The binder covers a patch of the target made of helical segments and the short loop between them. The patch mixes nonpolar side chains with both positive and negative charges, and the binder meets it mainly with strands and their connecting loops.

The target is a DUF6471 domain-containing protein from Betaproteobacteria: MSKRGRPIADAGAQQARPTEAQAKLDFEVEADLMLKRHMIRLDWGYQDLAEALKPLGITRTATAINRRINRGNFSAGFLLACLAAMRVEVTLRPEEGQADQAI

The starting design is a 79-residue minibinder: QNSPDTVVKYLDNPSPDEVVEVSKEAFKQGYTKVVLHIKHDDEDMGKEYEEALDDAGIDHDGSIYYEDIISIAVYAPKQ

In silico complex, binder last:
């Protein structure tokens, strides 16, 4: 008979987990909102973003950029290019920096 | 930089007709670009605003929705 243990890690593990497709969509939504928040902060429309991307070597119409962003699954490279065009510095920090083990 | 031909307008739950009229009034005042920051909790209203602008012949590059703000940049007709 098969031995299948499915340990429940803790009380939080009792919550429904998203499917992989839903999890991916959630992160794509976060990336999309990041671009839109900064566009609104700058009082930019897609034409402004298209112009700002040109010095970075990206030549696309405002319509194409609008479609790419609102489709919602753009690449990480495109995300970083748009943030650079908006002069948004990306800084990566571990959330907790916890050292669980002797180093 | 300091005195661009751009104006920013803040609107709270406007009708699509109000969005068109605010844009036209700003164009009459000489602005060539209007950034509409619209407070609305239904992001689907962005499509209604875009359709009204299209019907009025007002150039725009689409709506941006973030939290409860729909932002639309619109442009004066070419002369």
């Amino acid at each position: 008979m098969s031995k299948r243990g499915r340990p429940i890690a803790d009380a939080g593990a009792q919550q429904a987990r998203p499917t992989e497709a839903q999890a991916k969509l959630d992160f794509e939504v976060e990336a999309d909102l990041m671009l839109k928040r900064h566009m609104i902060r700058l009082d930019w429309g897609y034409q402004d973003l298209a112009e700002a991307l040109k010095p970075l070597g990206i030549t696309r119409t405002a319509t194409a950029i609008n479609r790419r962003i609102n489709r919602g699954n753009f690449s990480a490279g495109f995300l970083l290019a748009c943030l650079a065009a908006m002069r948004v510095e990306v800084t990566l920090r571990p959330e907790e920096g916890q050292a669980d083990q002797a180093i | 930089q300091n005195s661009p031909d751009t104006v920013v307008k803040y609107l709270d739950n406007p009708s699509p007709d109000e969005v068109v009229e605010v844009s036209k009034e700003a164009f009459k005042q000489g602005y060539t670009k209007v950034v509409l920051h619209i407070k609305h909790d239904d992001e689907d209203m962005g499509k209604e605003y875009e359709e009204a602008l299209d019907d009025a012949g007002i150039d725009h590059d689409g709506s941006i929705y973030y939290e409860d703000i729909i932002s639309i940049a619109v442009y004066a007709p070419k002369q």

All structures and verdicts on binding here come from calculation, with no experiment behind them. Each step makes one or more replacements in the template, the best design so far, and is compared with it.

## Step 1: positions 63 and 66

The binder's loop residue S63 grazes target Y46, and its strand residue Y66 rests against target L33 and R37. What happens with S63->M and Y66->A together?

The pair comes out ahead in the prediction and becomes the template. M63 still only grazes Y46, while A66 lightly brushes target L33, K36, R37 and I40. Binder E67 now forms a salt bridge with R37. Removing the ring may give it room, though neither replacement is tested alone.

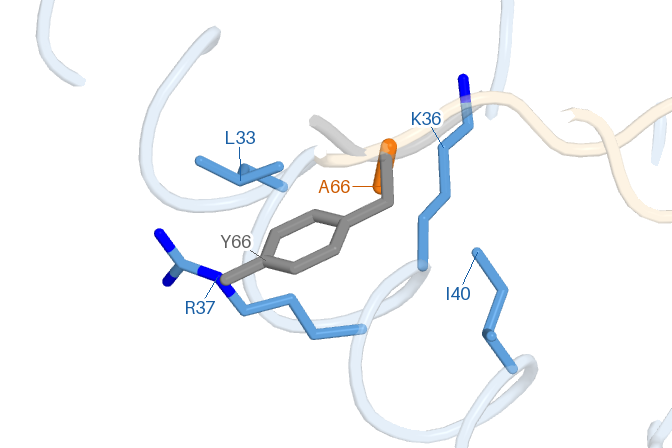
Y66->A near target L33, K36, R37 and I40, with the old side chain gray, the new one orange and target residues blue. Only one of the repeated predictions is pictured each time, with dashes for its possible hydrogen bonds; the text counts only contacts that most of the models share.

## Step 2: position 62

Binder G62, in a loop, just reaches target N66. How does G62->S fare?

It is predicted to be very harmful, and the variant has no reliable placement on the target. So faint a contact explains little; the loop may need a backbone shape that glycine adopts most easily.

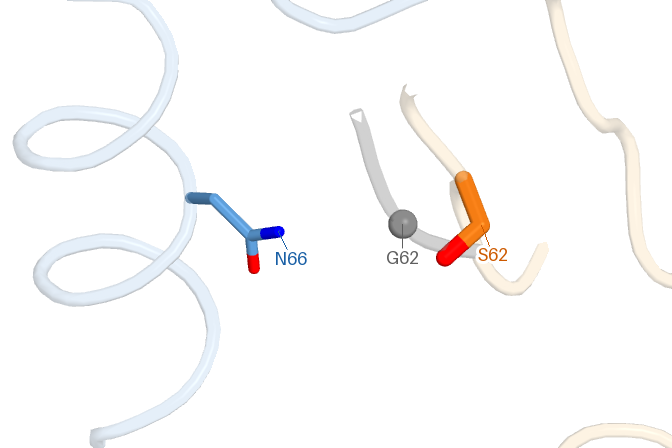
G62->S near target N66, overlaid on the template's pose.

## Step 3: position 33

From a strand, binder K33 forms a salt bridge with target D48. What does K33->G do?

The variant comes out far behind in the prediction, with no dependable binding position. Glycine removes the charge pair and favors strands poorly, and either could contribute.

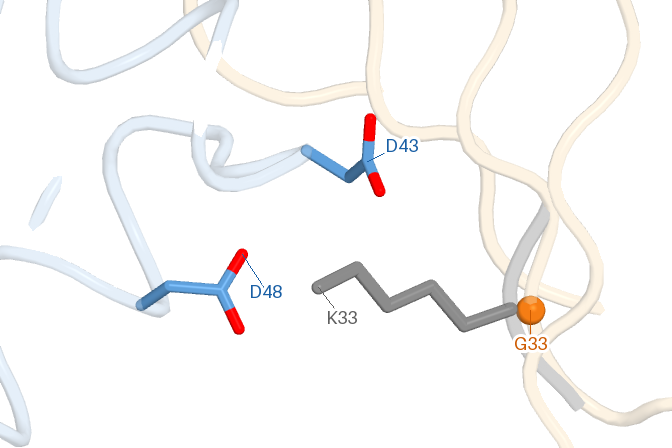
K33->G near target D43 and D48, overlaid on the template's pose.

## Step 4: position 61

Binder D61 lies against target G45, Y46 and Q47, hydrogen bonding to the backbone of the last two, while its own backbone bonds to target N66. What follows from D61->M?

The replacement is predicted to be severely harmful, leaving the docking uncertain. Aspartate is well suited to capping exposed backbone NH groups at the start of a helix, a likely role here that methionine cannot fill.

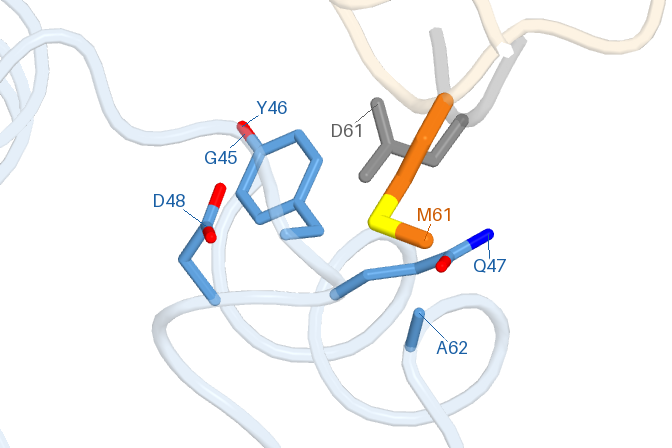
D61->M near target G45, Y46, Q47, D48 and A62, overlaid on the template's pose.

## Step 5: position 66

Binder A66 makes only light contact with target L33, K36, R37 and I40. How does the longer side chain of A66->R do?

In the prediction it comes out far behind. R66 lies against L33, K36 and R37 and hydrogen bonds to the L33 backbone, but it puts positive charge beside R37, and binder E67 loses its salt bridge there. Repulsion and the lost pairing probably outweigh the added contact.

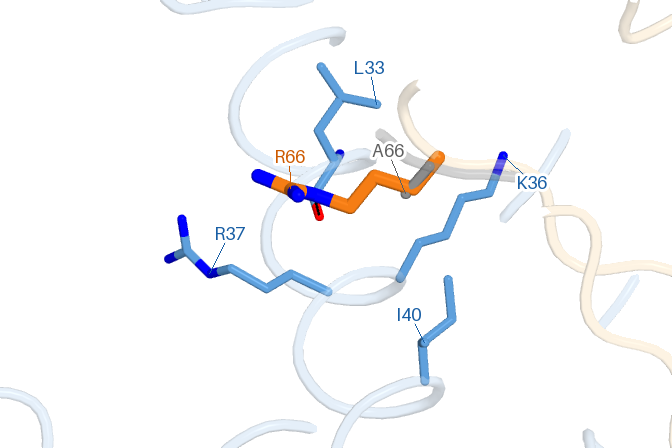
A66->R beside target L33, K36, R37 and I40.

## Step 6: position 67

Binder E67 leans on target R37 and pairs with its charge. What is the effect of E67->L?

The predicted harm is large, and no convincing complex emerges. Leucine offers nonpolar surface but no salt bridge, which suggests that the charge matters.

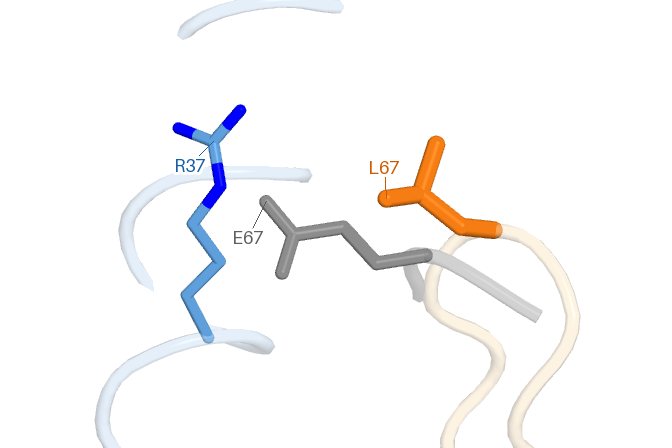
E67->L near target R37, overlaid on the template's pose.

## Step 7: position 1

At the binder's N-terminus, Q1 touches target W44. Does Q1->P change anything?

It is predicted to be harmless but no real gain, so the template keeps Q1. P1 touches W44 and target D48, and binder D61 adds a hydrogen bond to target Q47. A chain end can probably absorb such a change easily.

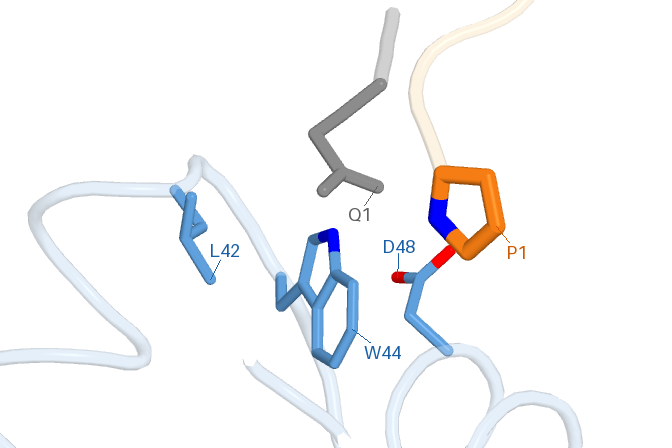
Q1->P near target L42, W44 and D48.

## Step 8: position 68

Binder D68 sits in a loop without any lasting contact with the target. What comes of removing its charge with D68->N?

The two designs come out about level in the prediction, and D68 stays. N68 makes no consistent contact either, which probably explains why charge matters so little here, one residue away from E67.

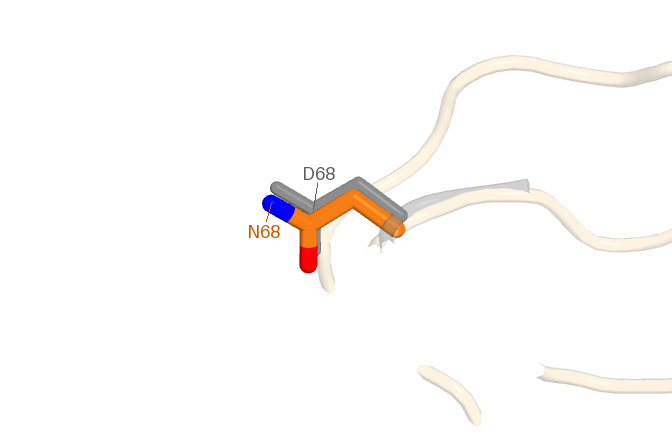
D68->N, with no target residue close enough to draw.

## Step 9: position 64

Binder I64 nestles among target K36, M39, I40 and Y46. How does the aromatic ring of I64->F suit this site?

The variant comes out far behind in the prediction and cannot be placed with confidence. Both side chains are hydrophobic, so shape is the likely problem: a rigid ring may not fit where branched isoleucine does.

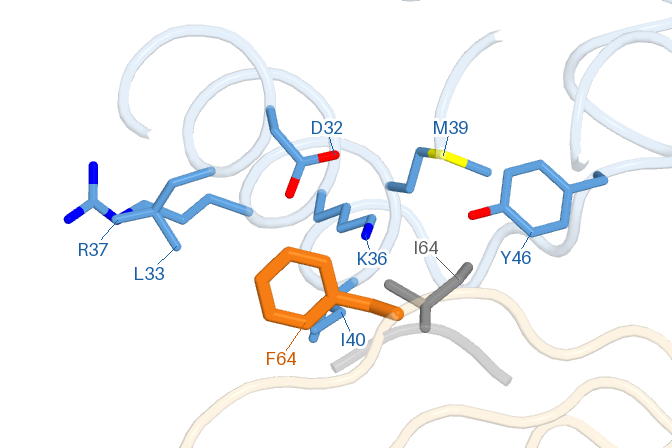
I64->F among target D32, L33, K36, R37, M39, I40 and Y46, overlaid on the template's pose.

## Step 10: position 75

On a strand, binder Y75 rests against target Q47. What does Y75->R bring?

It is predicted to be helpful and joins the template. R75 keeps the Q47 contact, adds a hydrogen bond to it and forms a salt bridge with target D48, which plausibly explains the gain. Other contacts shift too: binder K33 gains a hydrogen bond to the backbone of target D43, while binder D61 loses its bond to target N66 and sits near the like charge of D48.

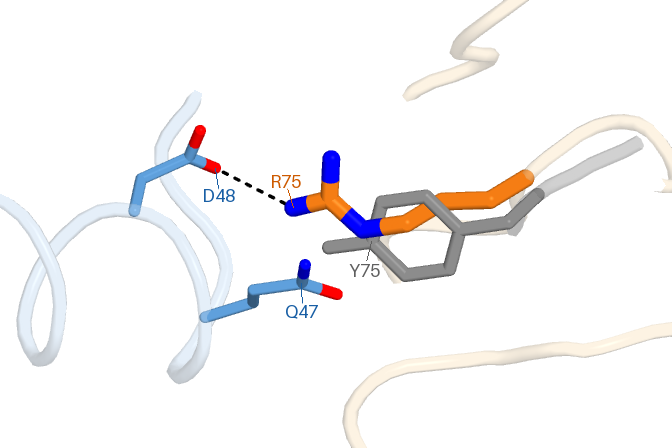
Y75->R beside target Q47 and D48.

## Step 11: positions 63 and 75

Binder M63 skims target Y46, N66 and N70, while binder R75 bonds to target Q47 and D48. Where do M63->T and R75->Y leave the design?

Together they put it far behind in the prediction. T63 only skims Y46, and Y75 touches Q47 without the hydrogen bond or salt bridge. Given step 10, losing arginine probably accounts for some of the drop, but threonine's share is unknown.

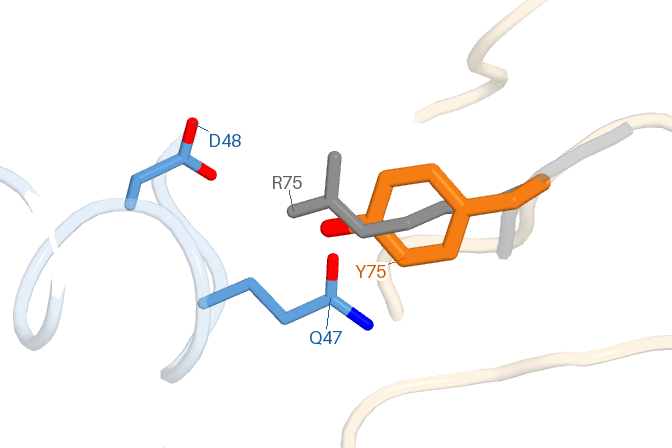
R75->Y beside target Q47 and D48.

## Step 12: position 67

In the current template, binder E67 touches target L33 and forms a salt bridge with target R37. Does shortening it with E67->D matter?

The shorter acid comes out ahead in the prediction and is carried forward. D67 keeps the salt bridge and lies against R37 instead of L33. Binder D61 regains its backbone bond to target N66, while binder Y65 loses one to target K36. Aspartate may hold the same charge pair in a better geometry.

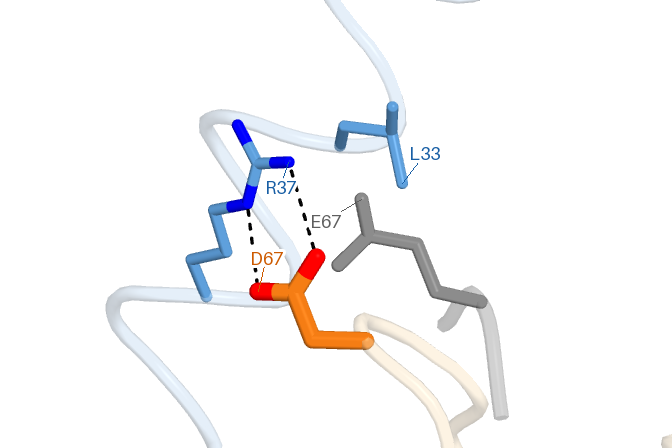
E67->D beside target L33 and R37.

## Step 13: positions 2 and 33

Binder N2 hydrogen bonds to target D43, and binder K33 engages both the D43 backbone and target D48. What happens with N2->D and K33->H?

The combination is predicted to be very harmful, with no trustworthy docked arrangement. D2 could repel D43, and histidine, shorter than lysine and mostly neutral, is unlikely to keep the salt bridge. Their effects cannot be separated.

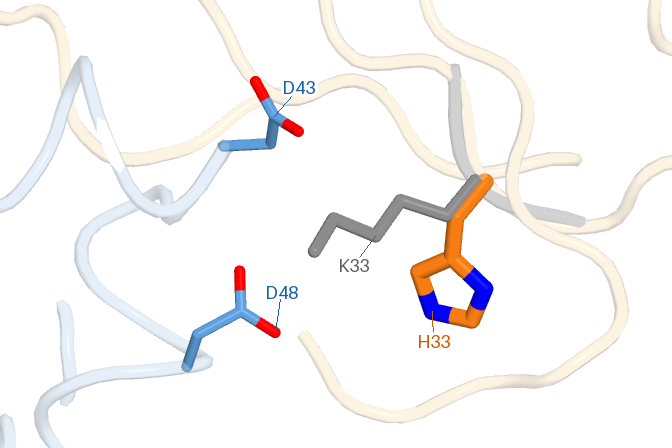
K33->H near target D43 and D48, overlaid on the template's pose.

## Step 14: positions 33 and 67

Binder K33 pairs with target D48, and binder D67 with target R37. How do K33->Q and D67->R fare together?

They come out far behind in the prediction, and the binder finds no settled position. Glutamine removes the charge at one salt bridge, while arginine would bring like charges together at the other. Either might be enough.

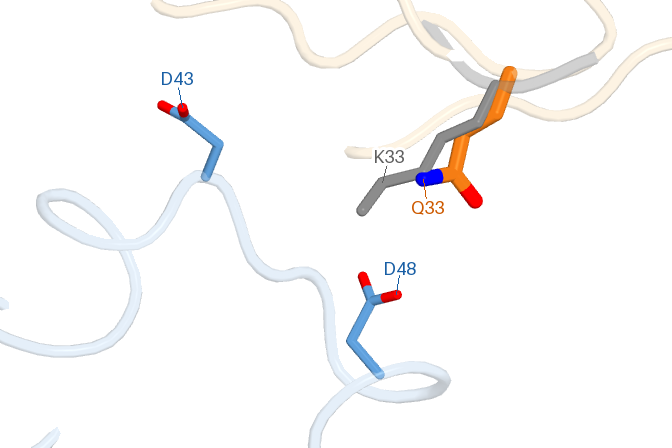
K33->Q near target D43 and D48, overlaid on the template's pose.

## Step 15: positions 63 and 71

Binder M63 has a glancing contact with target Y46, and binder S71 lies against target I40. What do M63->Y and S71->V achieve?

The prediction finds the pair strongly harmful. The backbone of Y63 hydrogen bonds to Y46, and V71 still touches I40. However, binder H37 loses contact with I40, and binder K33 loses its bond to the backbone of target D43. The added bulk may shift the binder, though neither replacement can be singled out.

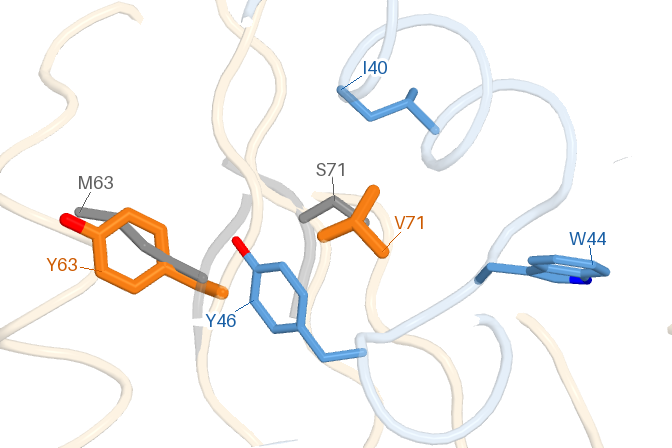
S71->V and M63->Y near target I40, W44 and Y46.

## Step 16: position 67

Binder D67 sits against target R37 in a salt bridge. What does a ring do here, with D67->Y?

The variant comes out behind in the prediction. Y67 lies against target L33, and binder Y65 regains its backbone bond to target K36, but the salt bridge is gone. These contacts apparently do not make up for the charge pair.

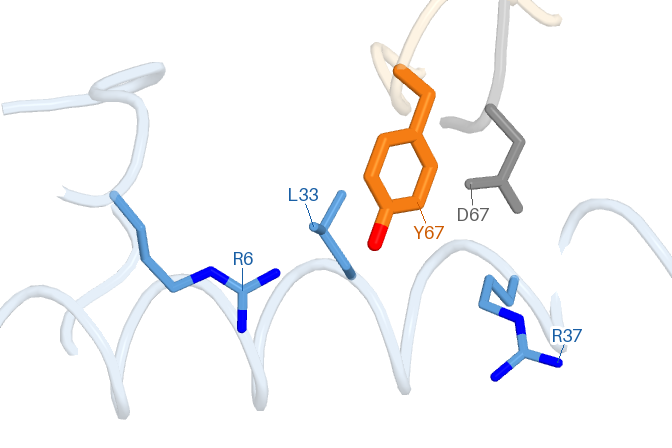
D67->Y near target R6, L33 and R37.

## Step 17: position 35

Binder V35 touches target D43 from a strand. What is the result of V35->Y?

It is predicted to be harmful. Y35 reaches target D43, W44 and D48 and hydrogen bonds to D48. Meanwhile, binder R75 loses its salt bridge with D48, binder K33 its bond to the D43 backbone, and binder S71 its contact with target I40. Tyrosine seems to displace interactions worth more than its own.

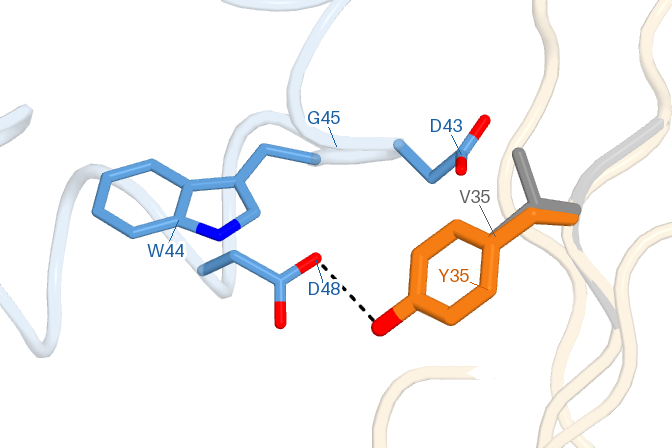
V35->Y beside target D43, W44, G45 and D48.

## What this target wants

The best design is the template from step 12, carrying S63->M, Y66->A, E67->D and Y75->R. It comes out far ahead of the start in the prediction, with a confidently modelled interface.

Its sequence is: QNSPDTVVKYLDNPSPDEVVEVSKEAFKQGYTKVVLHIKHDDEDMGKEYEEALDDAGIDHDGMIYADDIISIAVRAPKQ

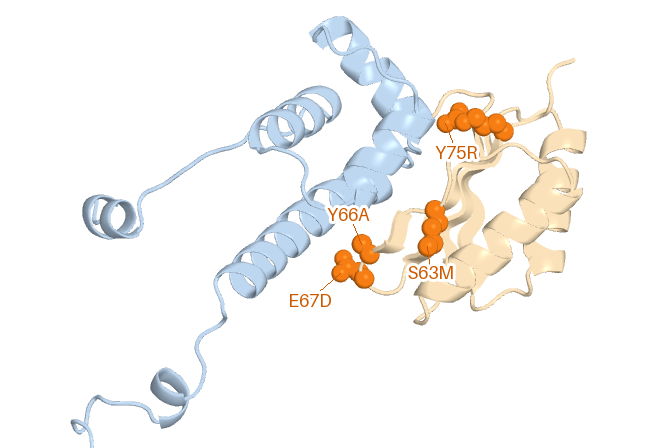
The final complex, with the target pale blue, the binder pale orange and side chains that differ from the start as orange spheres.

The predictions favor matching charges on both sides of a hydrophobic contact. Binder K33 and R75 supply long, positive side chains for target D48, while an acid at binder position 67, preferably aspartate, pairs with target R37. Between them, binder I64 fits among target K36, M39, I40 and Y46, and binder H37, I69 and S71 also cover I40. Binder D61 bonds to the backbone of target Y46 and Q47, and binder N2 and H37 bond to target D43.

The predictions also favor keeping the binder's glycine at 62, valine at 35 and, less certainly, a small residue at 66, while positions 1 and 68 tolerate the replacements tried. They argue against positive charge next to target R37, rings at binder positions 35 and 64, and trading a salt bridge or backbone hydrogen bond for more surface contact.